Target, Clp R domain-containing protein: MLTAFDEKAQKAIVIAESIAFDLGHSSVGSEHLLLSLLKIKDCPFSKILKTYHVDDEMIYEDVVRLFGEKDIQPFYMEYSEVVKKILEDAMSMSEAKKESKVSLNTLSIAMLLQKEV

Starting nanobody, numbered sequentially along its chain: DVQLQASGGGSVQAGGSLRLSCVASQNVSDFFSMGWYRQVPGSQRERVALIFNKRINYAGSVEGRFTISRDNAKNSIYLQMNNLKPEDSAVYYCRALLFGVYWGQGTQVTVSS

Predicted structure:
């Protein structure tokens, strides 16, 4: 699955996994993917949210408030169903646009279009 | 590639202090997160102290006894460990997040009663 994504998109997914790990979450959710996209300065999603004065610190504190955090880290992690849908939608959109690999822009758009985010 | 070198472990008696150091191959202010984890064989890793954005988090078991700090000039983070207990004995790892996940090699801390 990740081999279908370009280098920047793969980095976004790895960052999301790492944020989930640091919070002690066993599921990589759209909340973690949101945070990862906000950390990447060339991401269209990050640029859009900055025009509404939303930053990654605000979102991080909201994620901790809503989902909690743990000191003991999980042995295993999995993608949430919402994140699986986002990744699959990004792959479909990338194919329709004739990209050789799923770009960070396509991943960002797939996330923005996901109504359950 | 980011490289992390952890040091400062050792043996101390309960009530003692140690200071761990982690030197990064680049400026530590560049990382999205950086901090310390510890592990006893057969157990899950425990988040000991983590800097993420402007927030610092400590494990409940170490709060008030451990302090994480950052020295940008030396590309380093530190963990000051005071009033050490036998339960703090573990291998301590520094961890950093940027566009990848980086772990230092562990440094053993052993606290004897």
């Amino acid at each position: 699955m990740l081999t279908a994504f370009d280098e920047k998109a793969q980095k976004a997914i790895v960052i999301a996994e790492s944020i989930a790990f640091d919070l002690g979450h066993s599921s990589v959710g759209s909340e973690h993917l949101l945070l990862s996209l906000l950390k990447i300065k060339d991401c269209p999603f990050s640029k859009i949210l900055k025009t509404y004065h939303v930053d990654d610190e605000m979102i991080y504190e909201d994620v901790v408030r809503l989902f909690g955090e743990k000191d003991i880290q999980p042995f295993y992690m999995e993608y949430s169903e919402v994140v699986k849908k986002i990744l699959e939608d990004a792959m479909s959109m990338s194919e329709a646009k004739k990209e050789s690999k799923v770009s960070l822009n396509t991943l960002s758009i797939a996330m923005l279009l996901q109504k359950e985010v | 590639d980011v490289q992390l070198q952890a040091s400062g472990g050792g043996s101390v008696q309960a009530g003692g202090s140690l200071r761990l150091s982690c030197v990064a191959s680049q400026n530590v202010s560049d990382f999205f997160s950086m901090g310390w984890y510890r592990q006893v064989p057969g157990s899950q890793r425990e988040r000991v102290a983590l800097i993420f954005n402007k927030r610092i988090n400590y494990a409940g078991s170490v709060e008030g006894r451990f302090t994480i700090s950052r020295d940008n000039a030396k590309n380093s983070i530190y963990l000051q460990m005071n009033n050490l207990k036998p339960e703090d004995s573990a291998v301590y790892y520094c961890r950093a997040l940027l566009f990848g996940v980086y772990w230092g090699q562990g440094t053993q801390v052993t606290v004897s009663s």

All structures and binding effects here are computed predictions, not measurements.

## Mutant 1: S33->D

The binder's S33, in CDR1, hydrogen-bonds to target D22. With S33->D in place, the binder is predicted to fall far short of the running best, here the starting design. The mutant cannot be placed reliably on the target, probably because the swap brings two negative charges together.

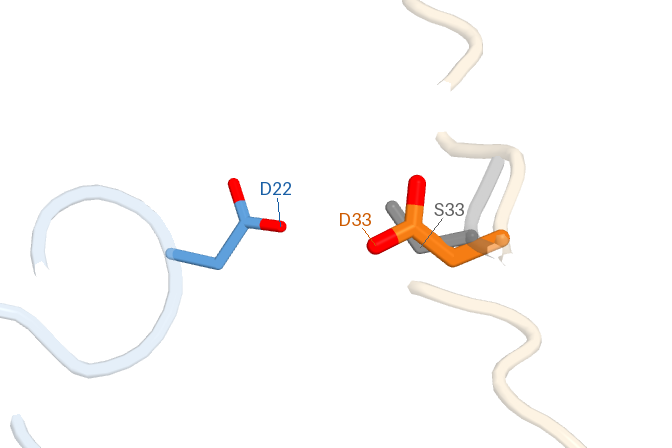
S33->D beside target D22, with the old side chain gray, the new one orange and target residues blue. These views use one predicted model apiece and draw its polar contacts as dashes; the text follows the consensus of the predictions, so the two can differ.

## Mutant 2: F52->W

In CDR2, F52 rests against target I19, K39 and Y60. The binder with F52->W is a stronger predicted hit and becomes the running best. Tryptophan keeps the same three partners, so its larger ring likely covers their nonpolar surfaces more fully.

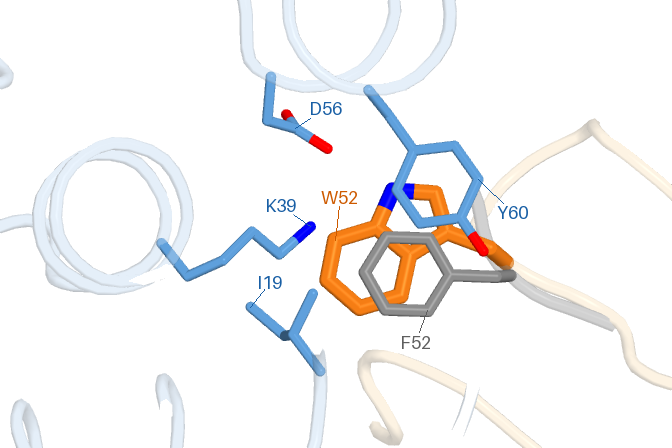
F52->W among target I19, K39, D56 and Y60.

## Mutant 3: N53->H/R55->Y/A59->Y

Within CDR2, N53 hydrogen-bonds to target K39 and D56, R55 lies on target Y60 and forms salt bridges with E61 and E69, and A59 meets target D71. In short, the prediction is far worse, and the swaps are dropped. No dependable binding arrangement emerges. Losing the hydrogen bonds or the positive charge could be responsible, as could crowding at position 59.

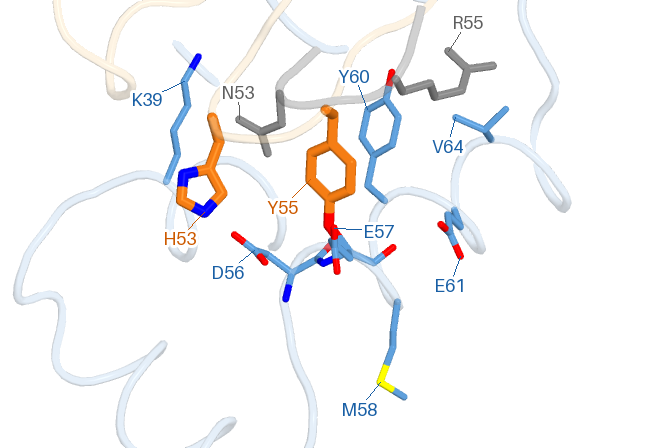
R55->Y and N53->H near target K39, D56, E57, Y60 and E61.

## Mutant 4: W52->D/R95->F/L98->D

W52 covers target I19, K39 and Y60. In CDR3, R95 pairs with target D22, leans on F21 and hydrogen-bonds to the S18 backbone, while the binder's L98 grazes target I15. Predicted affinity turns out far lower, so the running best stands. The mutant has no credible placement. Replacing a large ring with a small acid on a partly hydrophobic patch is a plausible cause, though not an isolated one.

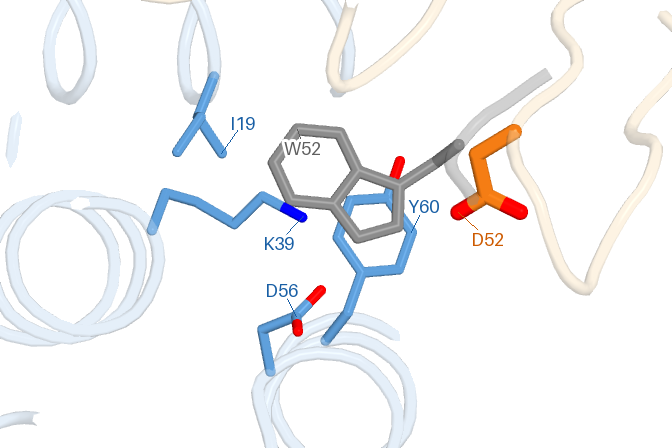
W52->D, laid onto the earlier design's pose, with target I19, K39, D56 and Y60.

## Mutant 5: F99->H

F99, in CDR3, sits against target K11 and I15. Modeling suggests that the binder retains about the same affinity upon F99->H, and the swap is not kept. Histidine only brushes target K11, which implies that the phenylalanine's packing contributes little.

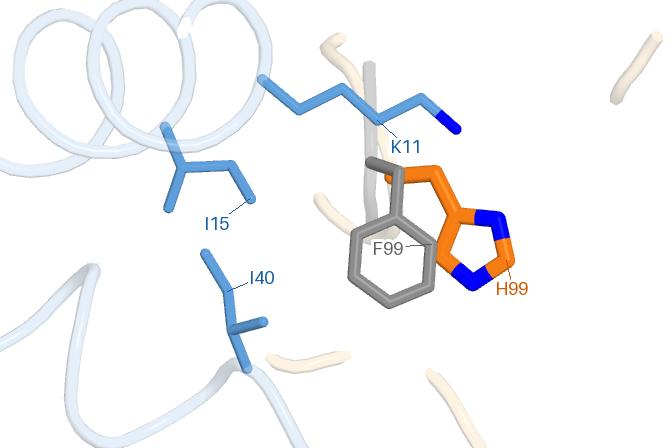
F99->H with target K11, I15 and I40.

## Mutant 6: K54->R/L98->Y/F99->E

CDR2's K54 just reaches target E57. In CDR3, L98 skims target I15, and F99 contacts target K11 and I15. With these swaps, binding is expected to increase, and all three enter the running best.

R54 forms a salt bridge with target E57. Y98 and E99 lightly touch target I15 and K41, with E99 also reaching K11. Elsewhere, the binder's R47 gains a backbone hydrogen bond with target Q73, and its V101 settles against target S18. Better charge matching may explain the gain, but no single swap can be credited.

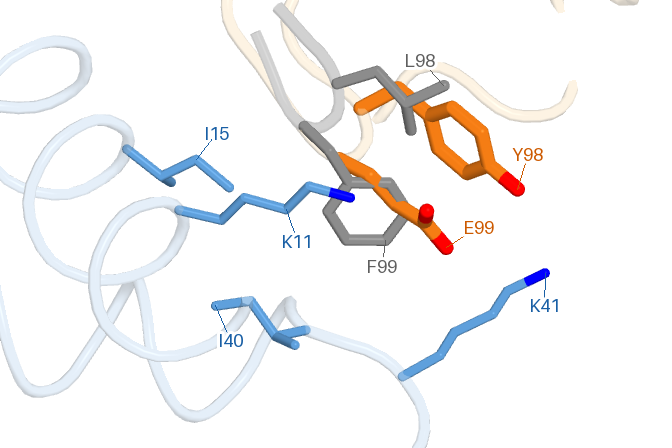
F99->E and L98->Y with target K11, I15, I40 and K41.

## Mutant 7: W52->F/R55->H

W52 contacts target I19, K39 and Y60, while R55 shares Y60 and pairs with target E61 and E69. With both swaps in place, the binder is predicted to underperform the running best, and neither is kept. F52 loses target K39, and H55 touches target Y60 and E61 without either salt bridge. The smaller ring likely costs something, as mutant 2 indicates, and the mostly neutral histidine may add to the loss.

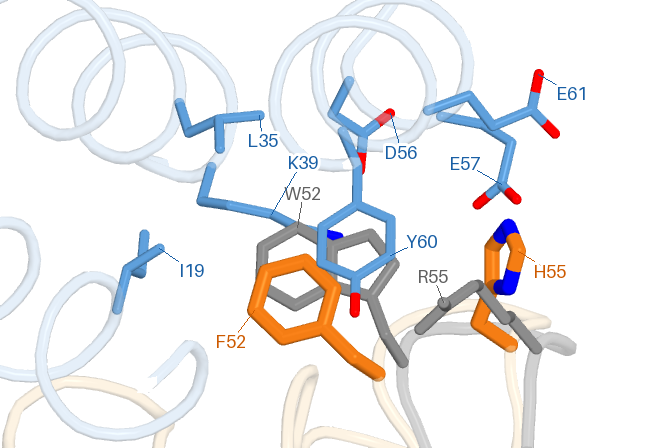
W52->F and R55->H near target I19, K39, Y60 and E61.

## Mutant 8: F32->E/L97->V/V101->N

CDR1's F32 rests on target K39, and CDR3's L97 and V101 both meet target S18. This mutant is a weaker predicted hit than the running best and is set aside.

E32 gains a salt bridge with target K39 and touches I15. V97 stays on target S18, and N101 hydrogen-bonds to it. However, among other shifts, W52 leaves target I19, R47 loses its bond with target Q73, and R95 loses its bond with the target S18 backbone. The new polar contacts may not repay the loss of hydrophobic bulk and the disturbed fit.

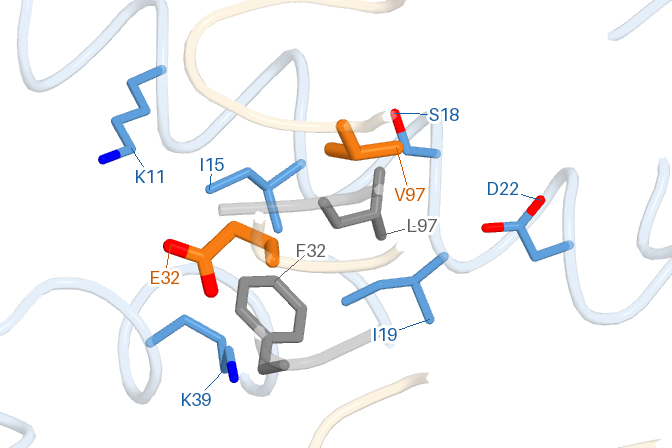
F32->E and L97->V near target I15, S18, I19 and K39.

## Mutant 9: R54->T

The binder's R54 forms a salt bridge with target E57. In a word, the predicted effect of R54->T is neutral, and arginine stays. Threonine hardly reaches E57, so that salt bridge appears dispensable and is unlikely to explain mutant 6 alone.

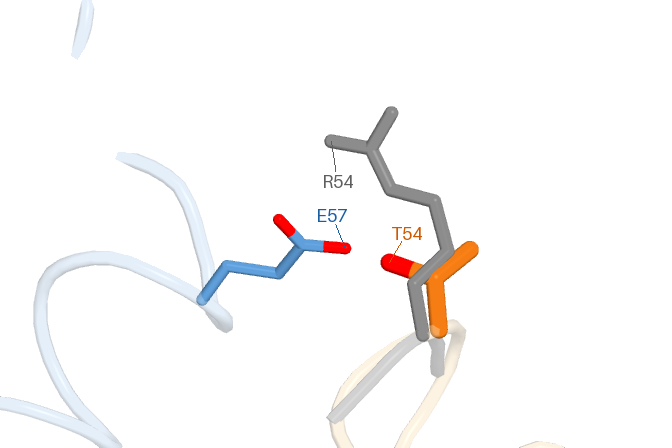
R54->T beside target E57.

## Mutant 10: L50->S/R55->D/V101->Q

CDR2's L50 lies against target D22, R55 engages target Y60, E61 and E69, and V101 touches target S18. Computed affinity comes out much lower, and the swaps are discarded. D55 puts negative charge beside target E61, S50 nearly loses target D22, and Q101 remains on target S18. Framework Y37 also comes off target F21. Charge repulsion is a likely contributor, though its share is unresolved.

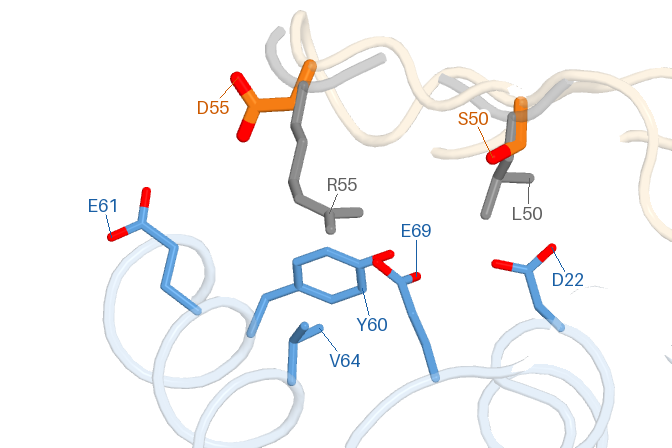
R55->D and L50->S with target D22, Y60, E61, V64 and E69.

## Mutant 11: W52->F/N53->K

W52 sits on target I19, K39 and Y60, and its neighbor N53 hydrogen-bonds to target K39, D56 and E57. Modeling suggests that the binder loses affinity, leaving the running best unchanged. F52 loses target I19. K53 trades the hydrogen bonds for a salt bridge with target D56, but lies near the like-charged K39. Since phenylalanine is already the poorer choice at 52, the lysine's own effect is uncertain.

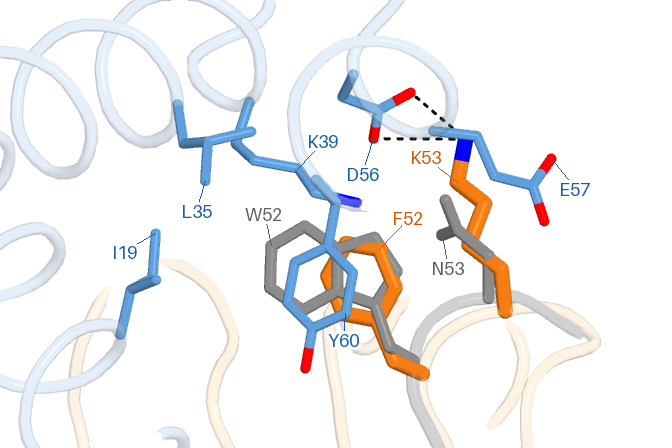
W52->F and N53->K near target I19, K39, D56, E57 and Y60.

## Mutant 12: G100->A/V101->I

In CDR3, G100 grazes target I15 and V101 rests on target S18. With this pair of swaps, binding is expected to decrease, so neither is carried forward. A100 makes no consistent contact, while I101 keeps target S18 and adds V14. Framework E46 now lies close to the like-charged target D71, but the contacts do not clearly explain the loss.

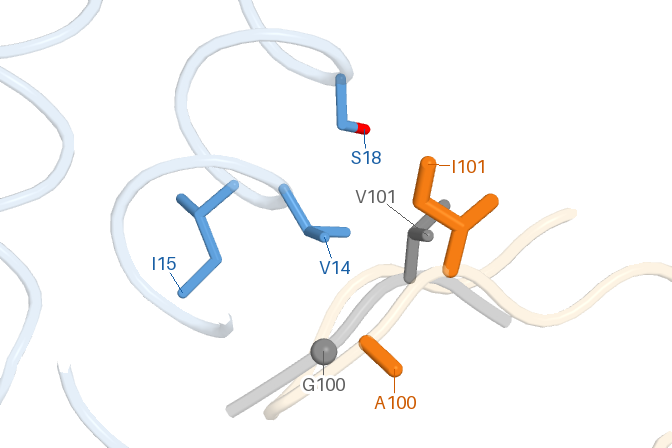
V101->I and G100->A with target V14, I15 and S18.

## Mutant 13: R95->N

The binder's R95 spans the target's S18 backbone, F21 ring and D22 carboxylate. With R95->N in place, the binder is predicted to roughly match the running best, which keeps arginine. Asparagine only skims target S18 and D22, but V101 picks up target V14 and I15, and framework R45 reaches target F21. That extra packing may offset the lost salt bridge.

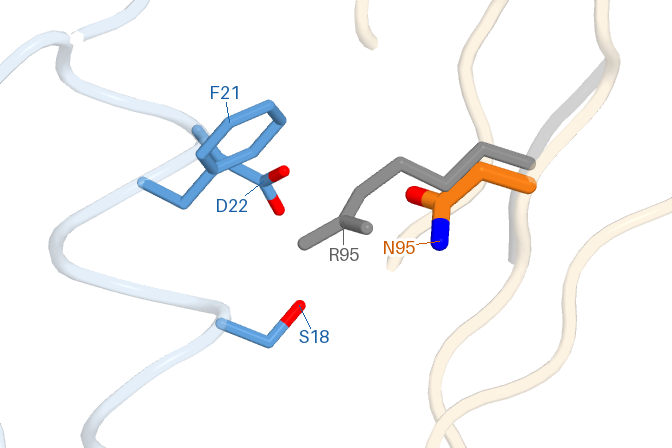
R95->N with target S18, F21 and D22.

## Mutant 14: Y98->W

CDR3's Y98 makes glancing contact with target I15 and K41. The binder with Y98->W is a comparable predicted hit, and tyrosine stays. Tryptophan merely brushes target I15, suggesting that this position is too peripheral for a larger ring to help.

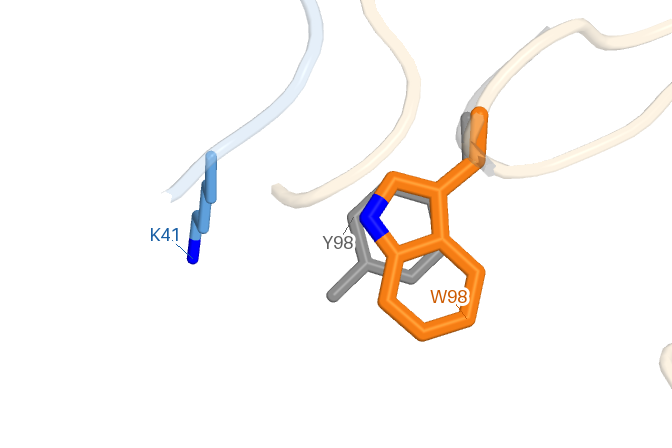
Y98->W beside target K41.

## Mutant 15: N53->L/R95->I

N53 hydrogen-bonds to target K39, D56 and E57, and R95 contacts target S18, F21 and D22. Put briefly, the predicted result is much worse, and both swaps are rejected. No trustworthy complex is obtained. Neither new side chain can hydrogen-bond to these polar partners. Position 95 tolerates asparagine, which casts suspicion on N53->L, but a branched, nonpolar isoleucine could carry its own penalty.

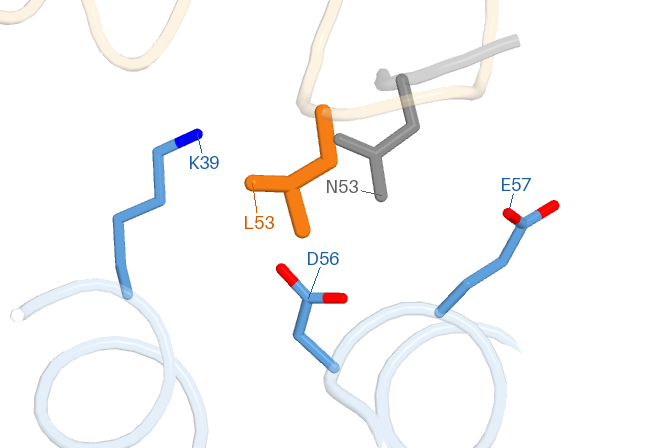
N53->L with target K39, D56 and E57.

## Mutant 16: R95->K/G100->D

R95 pairs with target D22, lies on F21 and bonds to the S18 backbone, while the binder's G100 just reaches target I15. Predicted affinity turns out higher, and both swaps join the running best.

K95 keeps the salt bridge with target D22 and hydrogen-bonds to S18, and D100 lies against target K11. W52 extends to target L35 and V101 to target V14, although S33 and L97 lose their respective contacts with target D22 and S18. An acid near a lysine and broader hydrophobic packing could both help, but the two swaps cannot be separated.

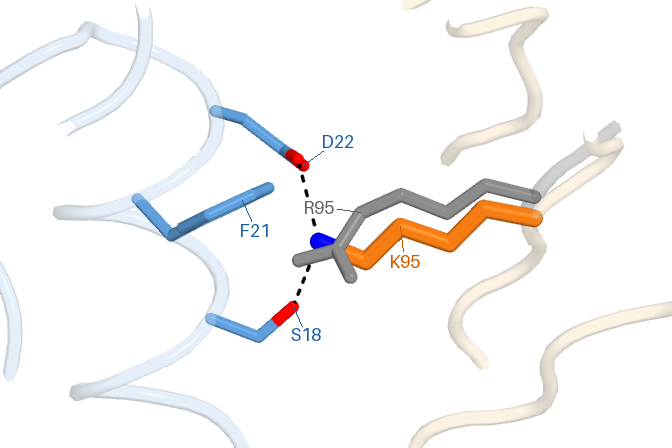
R95->K with target S18, F21 and D22.

## What this target wants

The overall best is mutant 16, which carries F52->W/K54->R/R95->K/L98->Y/F99->E/G100->D and is predicted to bind far better than the start, with a confidently modeled interface.

Final nanobody: DVQLQASGGGSVQAGGSLRLSCVASQNVSDFFSMGWYRQVPGSQRERVALIWNRRINYAGSVEGRFTISRDNAKNSIYLQMNNLKPEDSAVYYCKALYEDVYWGQGTQVTVSS

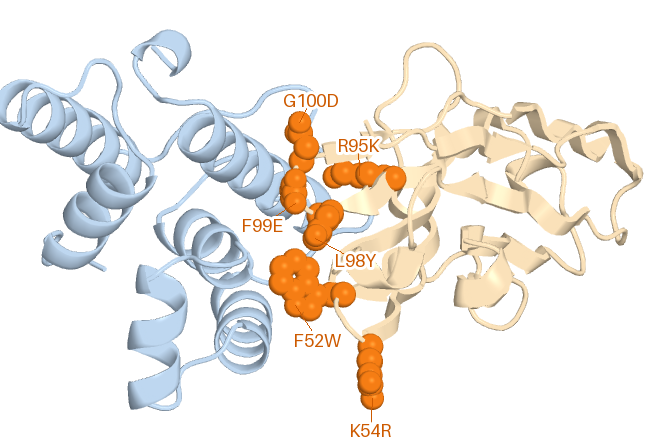
The final complex, with the target pale blue, the binder pale orange and side chains that differ from the start as orange spheres.

In CDR2, the predictions favor tryptophan at 52, over target I19, L35, K39 and Y60, the only gain traced to a single swap. On evidence from combined swaps, they also favor a compact hydrogen-bonding asparagine at 53, facing target K39, D56 and E57, and a positive arginine at 55, by target Y60 and E61.

In CDR3, they favor lysine at 95, facing target D22, together with aspartate at 100, by target K11. Valine at 101 covers target V14, I15 and S18. Binder positions 54, 98 and 99 appear more forgiving.

The framework supplies much of the remaining interface, with Y37 and W103 on target F21, and Q44 through R47 along the target loop from E69 to F75. These residues are never varied, so the case for keeping them rests on modeled contacts.

The predictions argue against an acid at binder position 33 and, less directly, against acids at 52 or 55 and aliphatic side chains at 53 and 95 together.